Reading a Nanobody Interface on a DUF3263 Domain Protein, One Mutation at a Time

The target is a DUF3263 domain-containing protein, and the sequence shown may be one domain of it. The binder is a nanobody of 117 residues. Both chains are numbered sequentially, so the nanobody numbers follow no antibody scheme. Every structure here is a computer model, and every gain, loss or tie is a calculated estimate, not a laboratory measurement.

Target sequence: MALGGEESEQRRRFADSLRHADVSIEELWLRYFTLGGHAGQFEVEAYIHGAIALPALQRDILAHALNERLDELHSGAPRAPYSVDSPREAPDQTPDDEAGGQAGGGPEKESGER
Starting nanobody sequence: QVQLQESGGGLVQAGGSLRLSCAASGSTSSITSMGWYRQAPGKQRELVAVIIRETPVYADSVKGRFTISRDNAKNTVYLQMDSLRPEDTAVYYCNAIGSSYVYEEYWGQGTQVTVSS

In silico complex, binder last:
Amino acid sequence: MALGGEESEQRRRFADSLRHADVSIEELWLRYFTLGGHAGQFEVEAYIHGAIALPALQRDILAHALNERLDELHSGAPRAPYSVDSPREAPDQTPDDEAGGQAGGGPEKESGER
Amino acid sequence: QVQLQESGGGLVQAGGSLRLSCAASGSTSSITSMGWYRQAPGKQRELVAVIIRETPVYADSVKGRFTISRDNAKNTVYLQMDSLRPEDTAVYYCNAIGSSYVYEEYWGQGTQVTVSS
């Protein structure tokens, strides 16, 4: 039986943050929908339970909705991670190295690769 | 506040069946989903099955073998487990989520299911 690797980790950390957000699932879904989310409330509820997967964009919109609520509360609770914060979204990640350490949550960098 | 009481765990031979029950009491009108998770030694807790409102959802590993049902009048959820395998050995936890105003989770104390080969 395979566990849903990086989505499962993002979801678990999302649920941890949700417990601090003082928000109903319906209100969270409405915020997500307003931000352009495409999943219905049932699918969001099922995702929170770990019963279904969502595409990375939808998981990230949902995380953003939750983090906006946490910011409104001025909460010190951990923020919900985005899919690019997941170890598997990192291009050359090995599963259990110290790579998880550091990026320090730096926001996007300019991909100044120009 | 919601309290969850599990029953029905035990020892069974592979291929056998068990039925778990979980009764919710207290402020149960706010509950929007009830279900079952399990945790085997050394593994993360994983979903087994959940009823969200009236719709059941199953983990892939148990589809076709396990059936979740709910008696709303009794605020009780059941898990019928058929064709049990040694890999189903775990502590099974009842879970309920209320969402009236804020997200709240409730957990039972767990019941051991052991499937011998």
């Amino acid at each position: 039986m395979a566990l849903g690797g990086e989505e499962s980790e993002q979801r678990r950390r999302f649920a941890d943050s949700l417990r601090h957000a003082d928000v109903s699932i319906e209100e969270l879904w409405l915020r997500y929908f307003t931000l352009g989310g495409h999943a219905g409330q049932f699918e969001v509820e099922a995702y929170i339970h770990g019963a279904i997967a969502l595409p990375a964009l939808q998981r990230d919109i949902l995380a953003h909705a939750l983090n906006e609520r946490l910011d409104e509360l001025h909460s010190g609770a951990p923020r919900a991670p985005y899919s690019v914060d997941s170890p598997r979204e990192a291009p050359d990640q090995t599963p259990d190295d110290e790579a998880g350490g550091q990026a320090g949550g730096g926001p996007e960098k300019e991909s100044g690769e120009r | 506040q919601v309290q969850l009481q599990e029953s029905g765990g035990g020892l069974v031979q592979a291929g056998g069946s068990l039925r778990l029950s979980c009764a919710a009491s207290g402020s149960t009108s706010s509950i929007t989903s009830m279900g079952w998770y399990r945790q085997a030694p050394g593994k993360q807790r994983e979903l087994v099955a959940v009823i969200i409102r009236e719709t059941p959802v199953y983990a892939d590993s148990v589809k076709g073998r396990f059936t979740i049902s709910r008696d709303n009048a009794k605020n009780t959820v059941y898990l019928q487990m058929d064709s049990l395998r040694p890999e189903d050995t775990a502590v099974y936890y009842c879970n309920a989520i209320g969402s009236s105003y804020v997200y709240e989770e409730y957990w039972g104390q767990g019941t051991q299911v052991t499937v011998s080969s």

The site on the target combines helical residues (Leu18, Arg19, Ile25, Phe42, Glu45, Ala46, Ile48, His49) with loop residues (Asp22, Val23, Ser24, Gly50, Ala51, Ile52). It is a largely nonpolar surface dotted with charge: Arg19 is positive, while Asp22 and Glu45 are negative. In the starting model, the binder's CDR2 lies over Phe42, Glu45, Ala46, His49 and Ala51, with Arg53 in a salt bridge to Glu45. Its CDR3 covers Leu18 to Ile25, with Glu105 in a salt bridge to Arg19. From the framework, Tyr37 hydrogen-bonds to His49 and Leu47 rests against Ala51. This starting design is the first reference.

1. Problem: Two CDR3 residues become phenylalanine, I97F and Y103F. Ile97 touches the target's His49; Tyr103 covers Leu18, Arg19 and Ile25, and its backbone pairs with that of Val23. Does more aromatic, less polar surface help? Solution: Predicted binding is reduced, and the reference stays. The model places neither new side chain reliably, so the contacts offer no explanation, and the two mutations cannot be told apart.

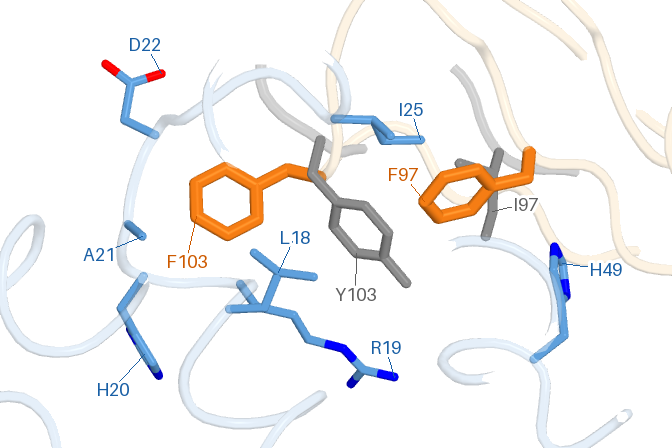
Close-up of I97F and Y103F near target residues Leu18, Arg19, Asp22, Ile25 and His49, with old side chains gray, new ones orange and the target blue. Here and below, any dashes link polar atoms that lie close in one sampled model; the discussion ignores those that don't recur across predictions.

2. Problem: Y103F returns, now with V57I in CDR2 and S100T in CDR3. Val57 touches the target's Phe42 and Ala51, and Ser100 only grazes Ser24. What does this trio do? Solution: Predicted binding is improved, and the variant becomes the reference. Phe103 keeps its earlier contacts and adds Ile48, Ile57 and Thr100 touch what their predecessors did, and Ser99 now hydrogen-bonds to the backbone of Ile25. A less polar ring may suit the nonpolar patch around Ile48, though no single mutation can claim the gain.

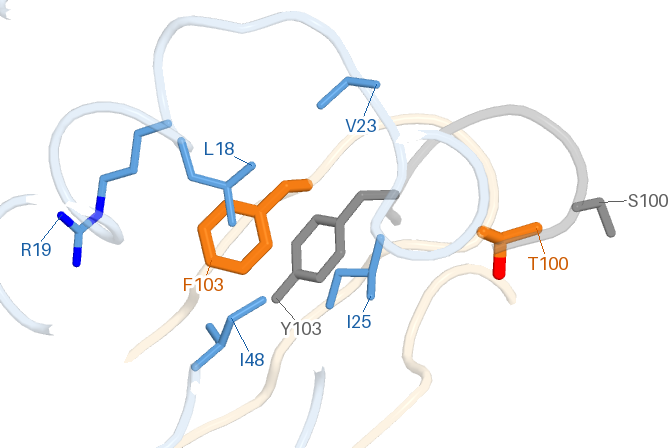
Close-up of S100T and Y103F near target residues Leu18, Arg19, Val23, Ile25 and Ile48.

3. Problem: V50F and I52M alter CDR2 while V102E alters CDR3. Val50 touches His49, Ile52 spans Phe42, Glu45, Ala46 and His49, and Val102 sits against Asp22. Can all three change at once? Solution: No: predicted binding is strongly reduced, and the reference stays. None of the new side chains has a dependable position. Glu102 would bring negative charge to negative Asp22, a likely problem, but the other two mutations may share the blame.

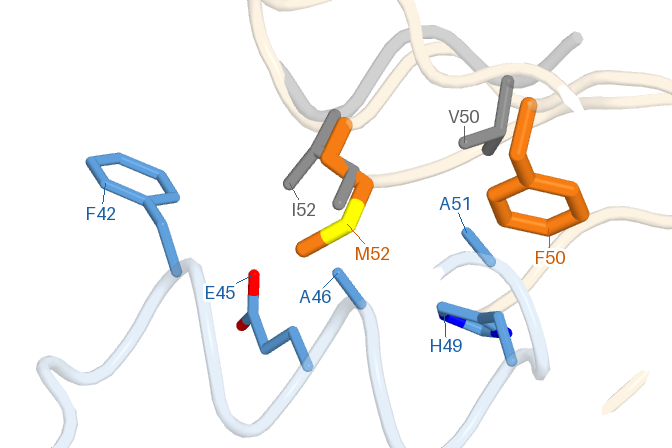
Close-up of V50F and I52M near target residues Phe42, Glu45, Ala46, His49 and Ala51.

4. Problem: V102T changes one residue alone, swapping a methyl group for a hydroxyl at nearly constant size. Val102 rests on Asp22. Is so small a change tolerated? Solution: Predicted binding is strongly reduced, so the reference is kept. Thr102 still touches Asp22, but the modelled binder shifts on the target. The added polarity is a plausible cause, since size barely changes.

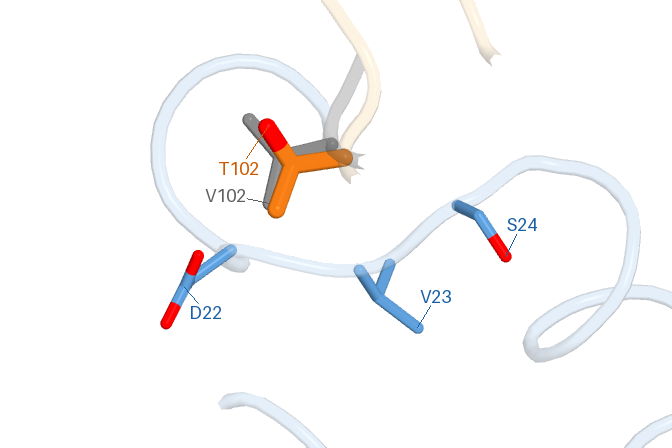
Close-up of V102T near target residues Asp22, Val23 and Ser24.

5. Problem: F103I trades an aromatic ring for a smaller, branched side chain. Phe103 covers Leu18, Arg19, Ile25 and Ile48. Is being nonpolar enough here? Solution: Apparently not, as predicted binding falls sharply and the reference stands. Ile103 keeps Leu18, Ile25 and the backbone pairing with Val23, and meets Ser24, but loses Arg19 and Ile48. The smaller side chain probably covers too little of the patch.

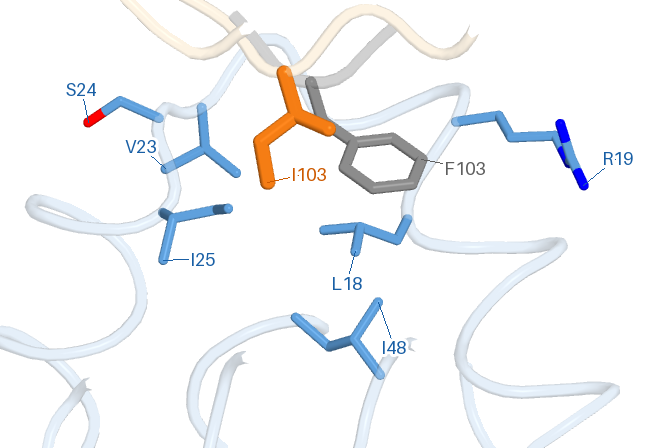
Close-up of F103I near target residues Leu18, Arg19, Ser24, Ile25 and Ile48.

6. Problem: R53G removes an entire charged side chain from CDR2. Arg53 forms a salt bridge with the target's Glu45. What happens when that bridge goes? Solution: Predicted binding is greatly improved, and this variant becomes the reference. Gly53 has no steady contact, but Thr32 and Ser33 in CDR1 now both hydrogen-bond to Glu45, and Ser33 also rests against His49. Removing the bulky arginine may leave Glu45 open to these smaller polar residues.

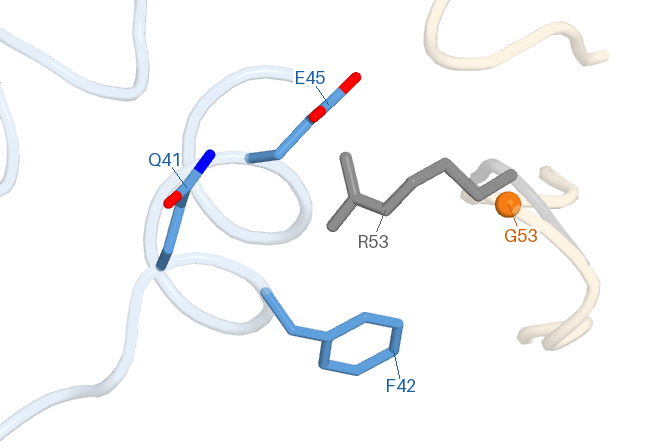
Close-up of R53G near target residues Gln41, Phe42 and Glu45.

7. Problem: S33R places a long positive side chain in CDR1, and V102P puts proline in CDR3. Ser33 hydrogen-bonds to Glu45 and His49, while Val102 touches Asp22 and Val23. Could arginine serve Glu45 better from here? Solution: Predicted binding is strongly reduced, and the reference remains. Neither new residue is placed with confidence. Arginine is much larger than serine and may not fit, but the proline could equally be at fault.

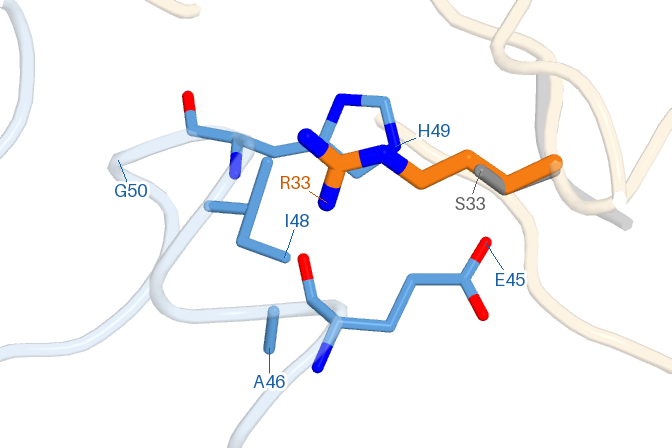
Close-up of S33R near target residues Glu45, Ile48, His49 and Gly50, with the variant laid onto the earlier design's pose.

8. Problem: N95L replaces a polar CDR3 residue with a nonpolar one. Asn95 only grazes His49. Does a position with so little contact matter? Solution: It seems to, for predicted binding is strongly reduced and the reference is unchanged. Leu95 has no reliable placement, and the slight contact that Asn95 made does not explain so large a loss.

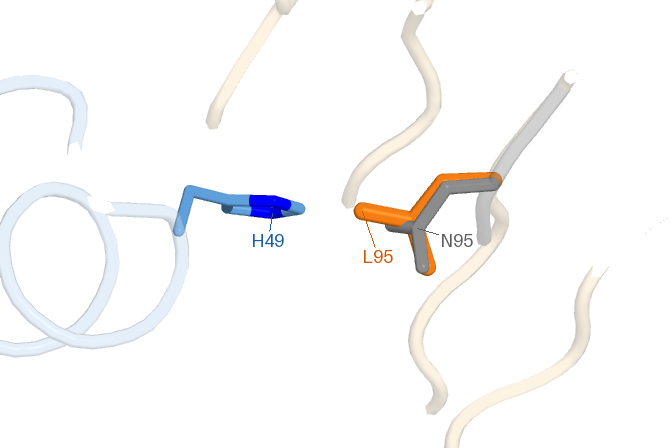
Close-up of N95L near target residue His49, with the variant laid onto the earlier design's pose.

9. Problem: I97F is tried again, this time beside G98S. Ile97 touches His49, and Gly98 has no steady contact with the target. Does the ring find a place in this background? Solution: Predicted binding is improved, and the variant becomes the reference. Phe97 reaches Glu45 and Ile48 as well as His49, Ser98 still touches nothing steadily, and Phe103 gives up Ile48. The larger aromatic surface of Phe97 is a reasonable explanation, although G98S was never tested apart from it.

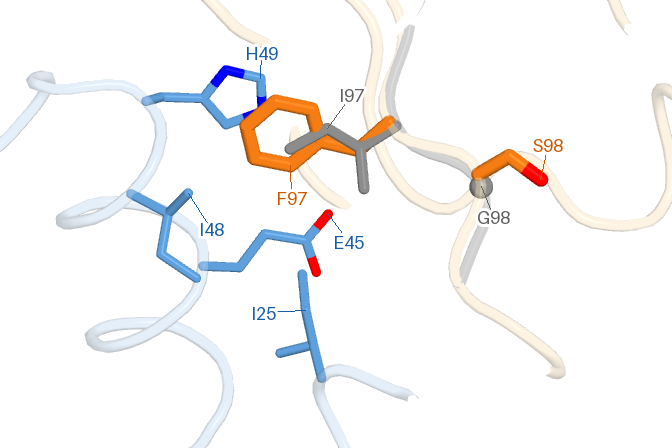
Close-up of I97F and G98S near target residues Ile25, Glu45, Ile48 and His49.

10. Problem: T32P and S33P put two prolines in CDR1, and S99D adds a charge in CDR3. Thr32 and Ser33 hydrogen-bond to Glu45, Ser33 also engages His49, and Ser99 hydrogen-bonds to the backbone of Ile25. Can these small hydroxyl residues be spared? Solution: Predicted binding drops heavily, and the reference holds. No new residue is confidently placed. Proline side chains cannot form hydrogen bonds, so the links to Glu45 are probably lost, but S99D may contribute too.

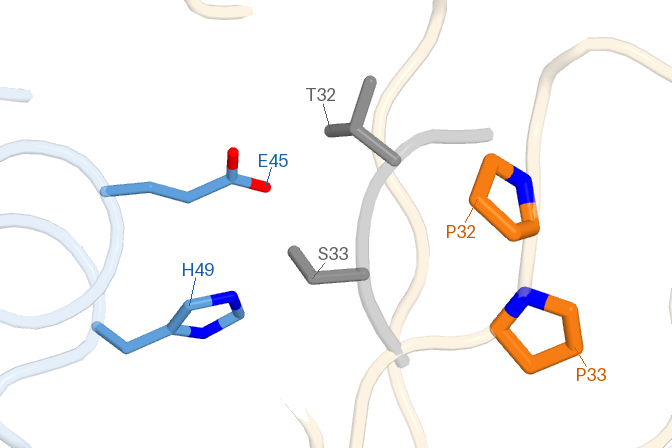
Close-up of T32P and S33P near target residues Glu45 and His49, with the variant laid onto the earlier design's pose.

11. Problem: V50N, made alone, puts a polar amide in CDR2 where Val50 touches His49. Would His49 welcome a polar partner? Solution: Not according to the model: predicted binding is strongly reduced, and the reference stays. Asn50 has no trustworthy position. The likely reason is the loss of a nonpolar side chain at this spot.

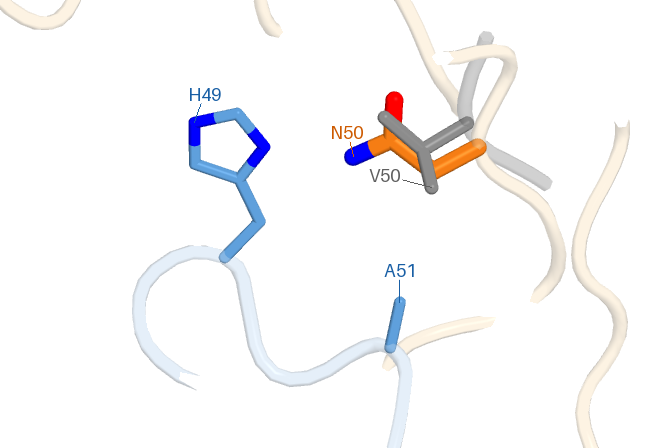
Close-up of V50N near target residues His49 and Ala51.

12. Problem: I57W enlarges a CDR2 side chain, and E105Q removes a charge from CDR3. Ile57 touches Phe42 and Ala51; Glu105 holds its salt bridge with Arg19. Can the interface absorb both? Solution: Predicted binding is strongly reduced, leaving the reference in place. Both new residues are uncertain in the model. Neutral glutamine cannot form a salt bridge with Arg19, which may matter, yet the bulk of Trp57 is an equally possible cause.

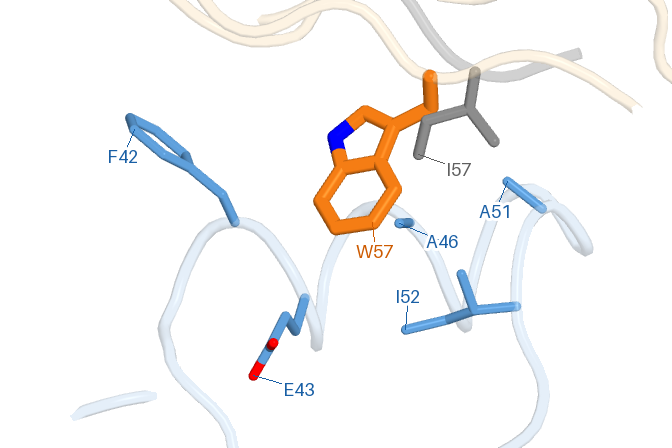
Close-up of I57W near target residues Phe42, Ala46, Ala51 and Ile52.

13. Problem: S33F brings an aromatic ring to CDR1, and I57L reshapes a nonpolar CDR2 side chain. Ser33 hydrogen-bonds to Glu45 and His49, and Ile57 touches Phe42 and Ala51. Can a ring replace the hydroxyl? Solution: Predicted binding is again much reduced, and the reference is retained. Neither residue settles into a reliable position. Phenylalanine's side chain cannot hydrogen-bond to Glu45, a probable cost, though I57L is not excluded.

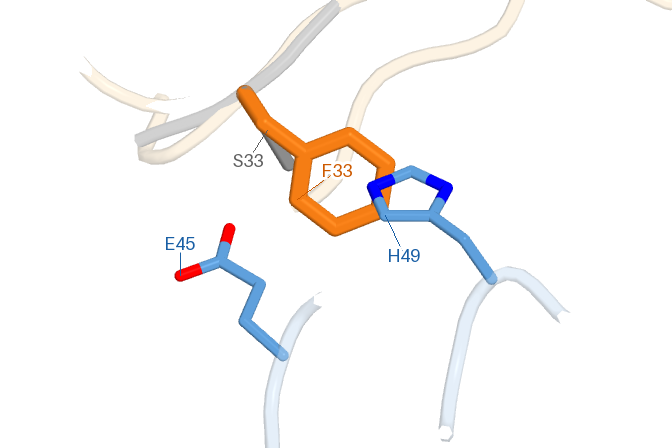
Close-up of S33F near target residues Glu45 and His49, with the variant laid onto the earlier design's pose.

14. Problem: I52M and F103L swap two nonpolar residues for flexible nonpolar ones. Ile52 touches Phe42, Glu45, Ala46 and His49; Phe103 covers Leu18, Arg19 and Ile25. Is general greasiness sufficient? Solution: Predicted binding is strongly reduced, and the reference stays. Met52 loses His49, Leu103 loses Arg19, and Ser33 no longer rests against His49. Leucine lacks the aromatic ring, which may explain part of the loss, but the two mutations are not separated.

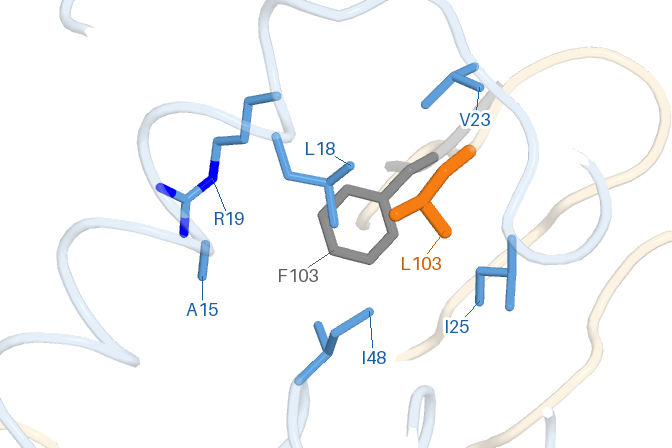
Close-up of F103L near target residues Leu18, Arg19, Val23, Ile25 and Ile48.

15. Problem: I57V trims a CDR2 side chain, and F97L removes a CDR3 ring. Ile57 touches Phe42 and Ala51, and Phe97 reaches Glu45, Ile48 and His49. How much do these sizes count? Solution: Predicted binding is reduced, and the reference is kept. Val57 makes the same contacts as Ile57, while Leu97 retains only His49, even as Phe103 regains Ile48. The smaller reach of Leu97 is the likelier cause, but the pair was tested together.

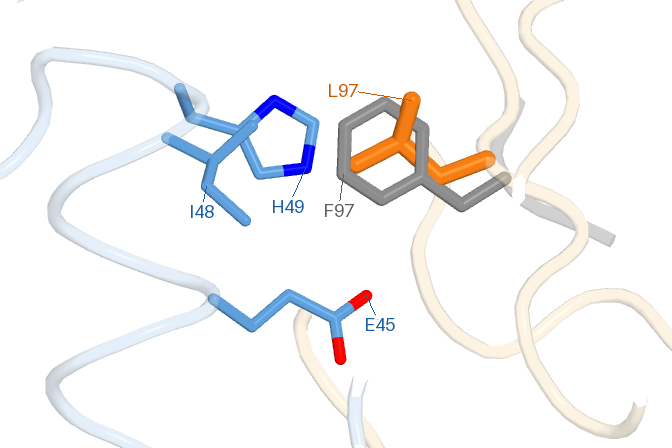
Close-up of F97L near target residues Glu45, Ile48 and His49, with the old binder laid onto the new pose.

16. Problem: S99Q, made alone, lengthens a small polar CDR3 residue. Ser99 touches Ile25 and hydrogen-bonds to its backbone. Does a longer polar side chain do the same job? Solution: Predicted binding is strongly reduced, so the reference stands. Gln99 touches Ser24 instead, the modelled binder shifts, and Tyr101 loses its backbone pairing with Ser24. The added length probably does not fit where serine does.

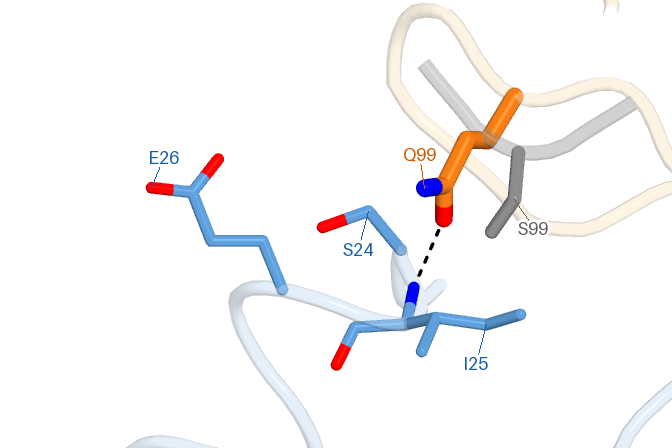
Close-up of S99Q near target residues Ser24, Ile25 and Glu26.

The best design overall is therefore the variant from the ninth problem. It carries R53G, V57I, I97F, G98S, S100T and Y103F, and its predicted binding is greatly improved over the starting design.

Final nanobody sequence: QVQLQESGGGLVQAGGSLRLSCAASGSTSSITSMGWYRQAPGKQRELVAVIIGETPIYADSVKGRFTISRDNAKNTVYLQMDSLRPEDTAVYYCNAFSSTYVFEEYWGQGTQVTVSS

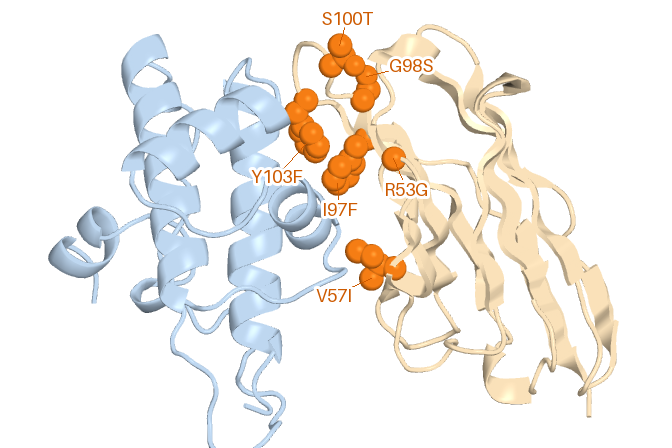
The whole final complex, with the target pale blue, the binder pale orange and the side chains that differ from the start shown as orange spheres.

What does this target want from a binder? Around Leu18, Arg19 and Ile25, the predictions favor an aromatic residue at 103: isoleucine alone fails there, and leucine fails alongside I52M. Phenylalanine is in the best design, but its advantage over tyrosine was never isolated. Near Asp22, position 102 favors valine, since even threonine costs heavily. Position 99 favors small serine over longer glutamine.

Around His49, position 50 favors nonpolar valine over asparagine. Phenylalanine at 97 looks favorable in the later background, with its early failure beside Y103F a reason for caution. Asparagine at 95 is best left alone, for reasons the contacts do not show. At Glu45, the predictions favor small hydroxyl residues at 32 and 33, with glycine rather than arginine at 53.

Isoleucine at 52 and 57, and glutamate at 105 facing Arg19, belong to the best design, but their replacements were tested only in combinations. What the predictions advise against is bulk or proline in CDR1, added polarity at 50 or 102, and the assumption that every salt bridge is worth keeping.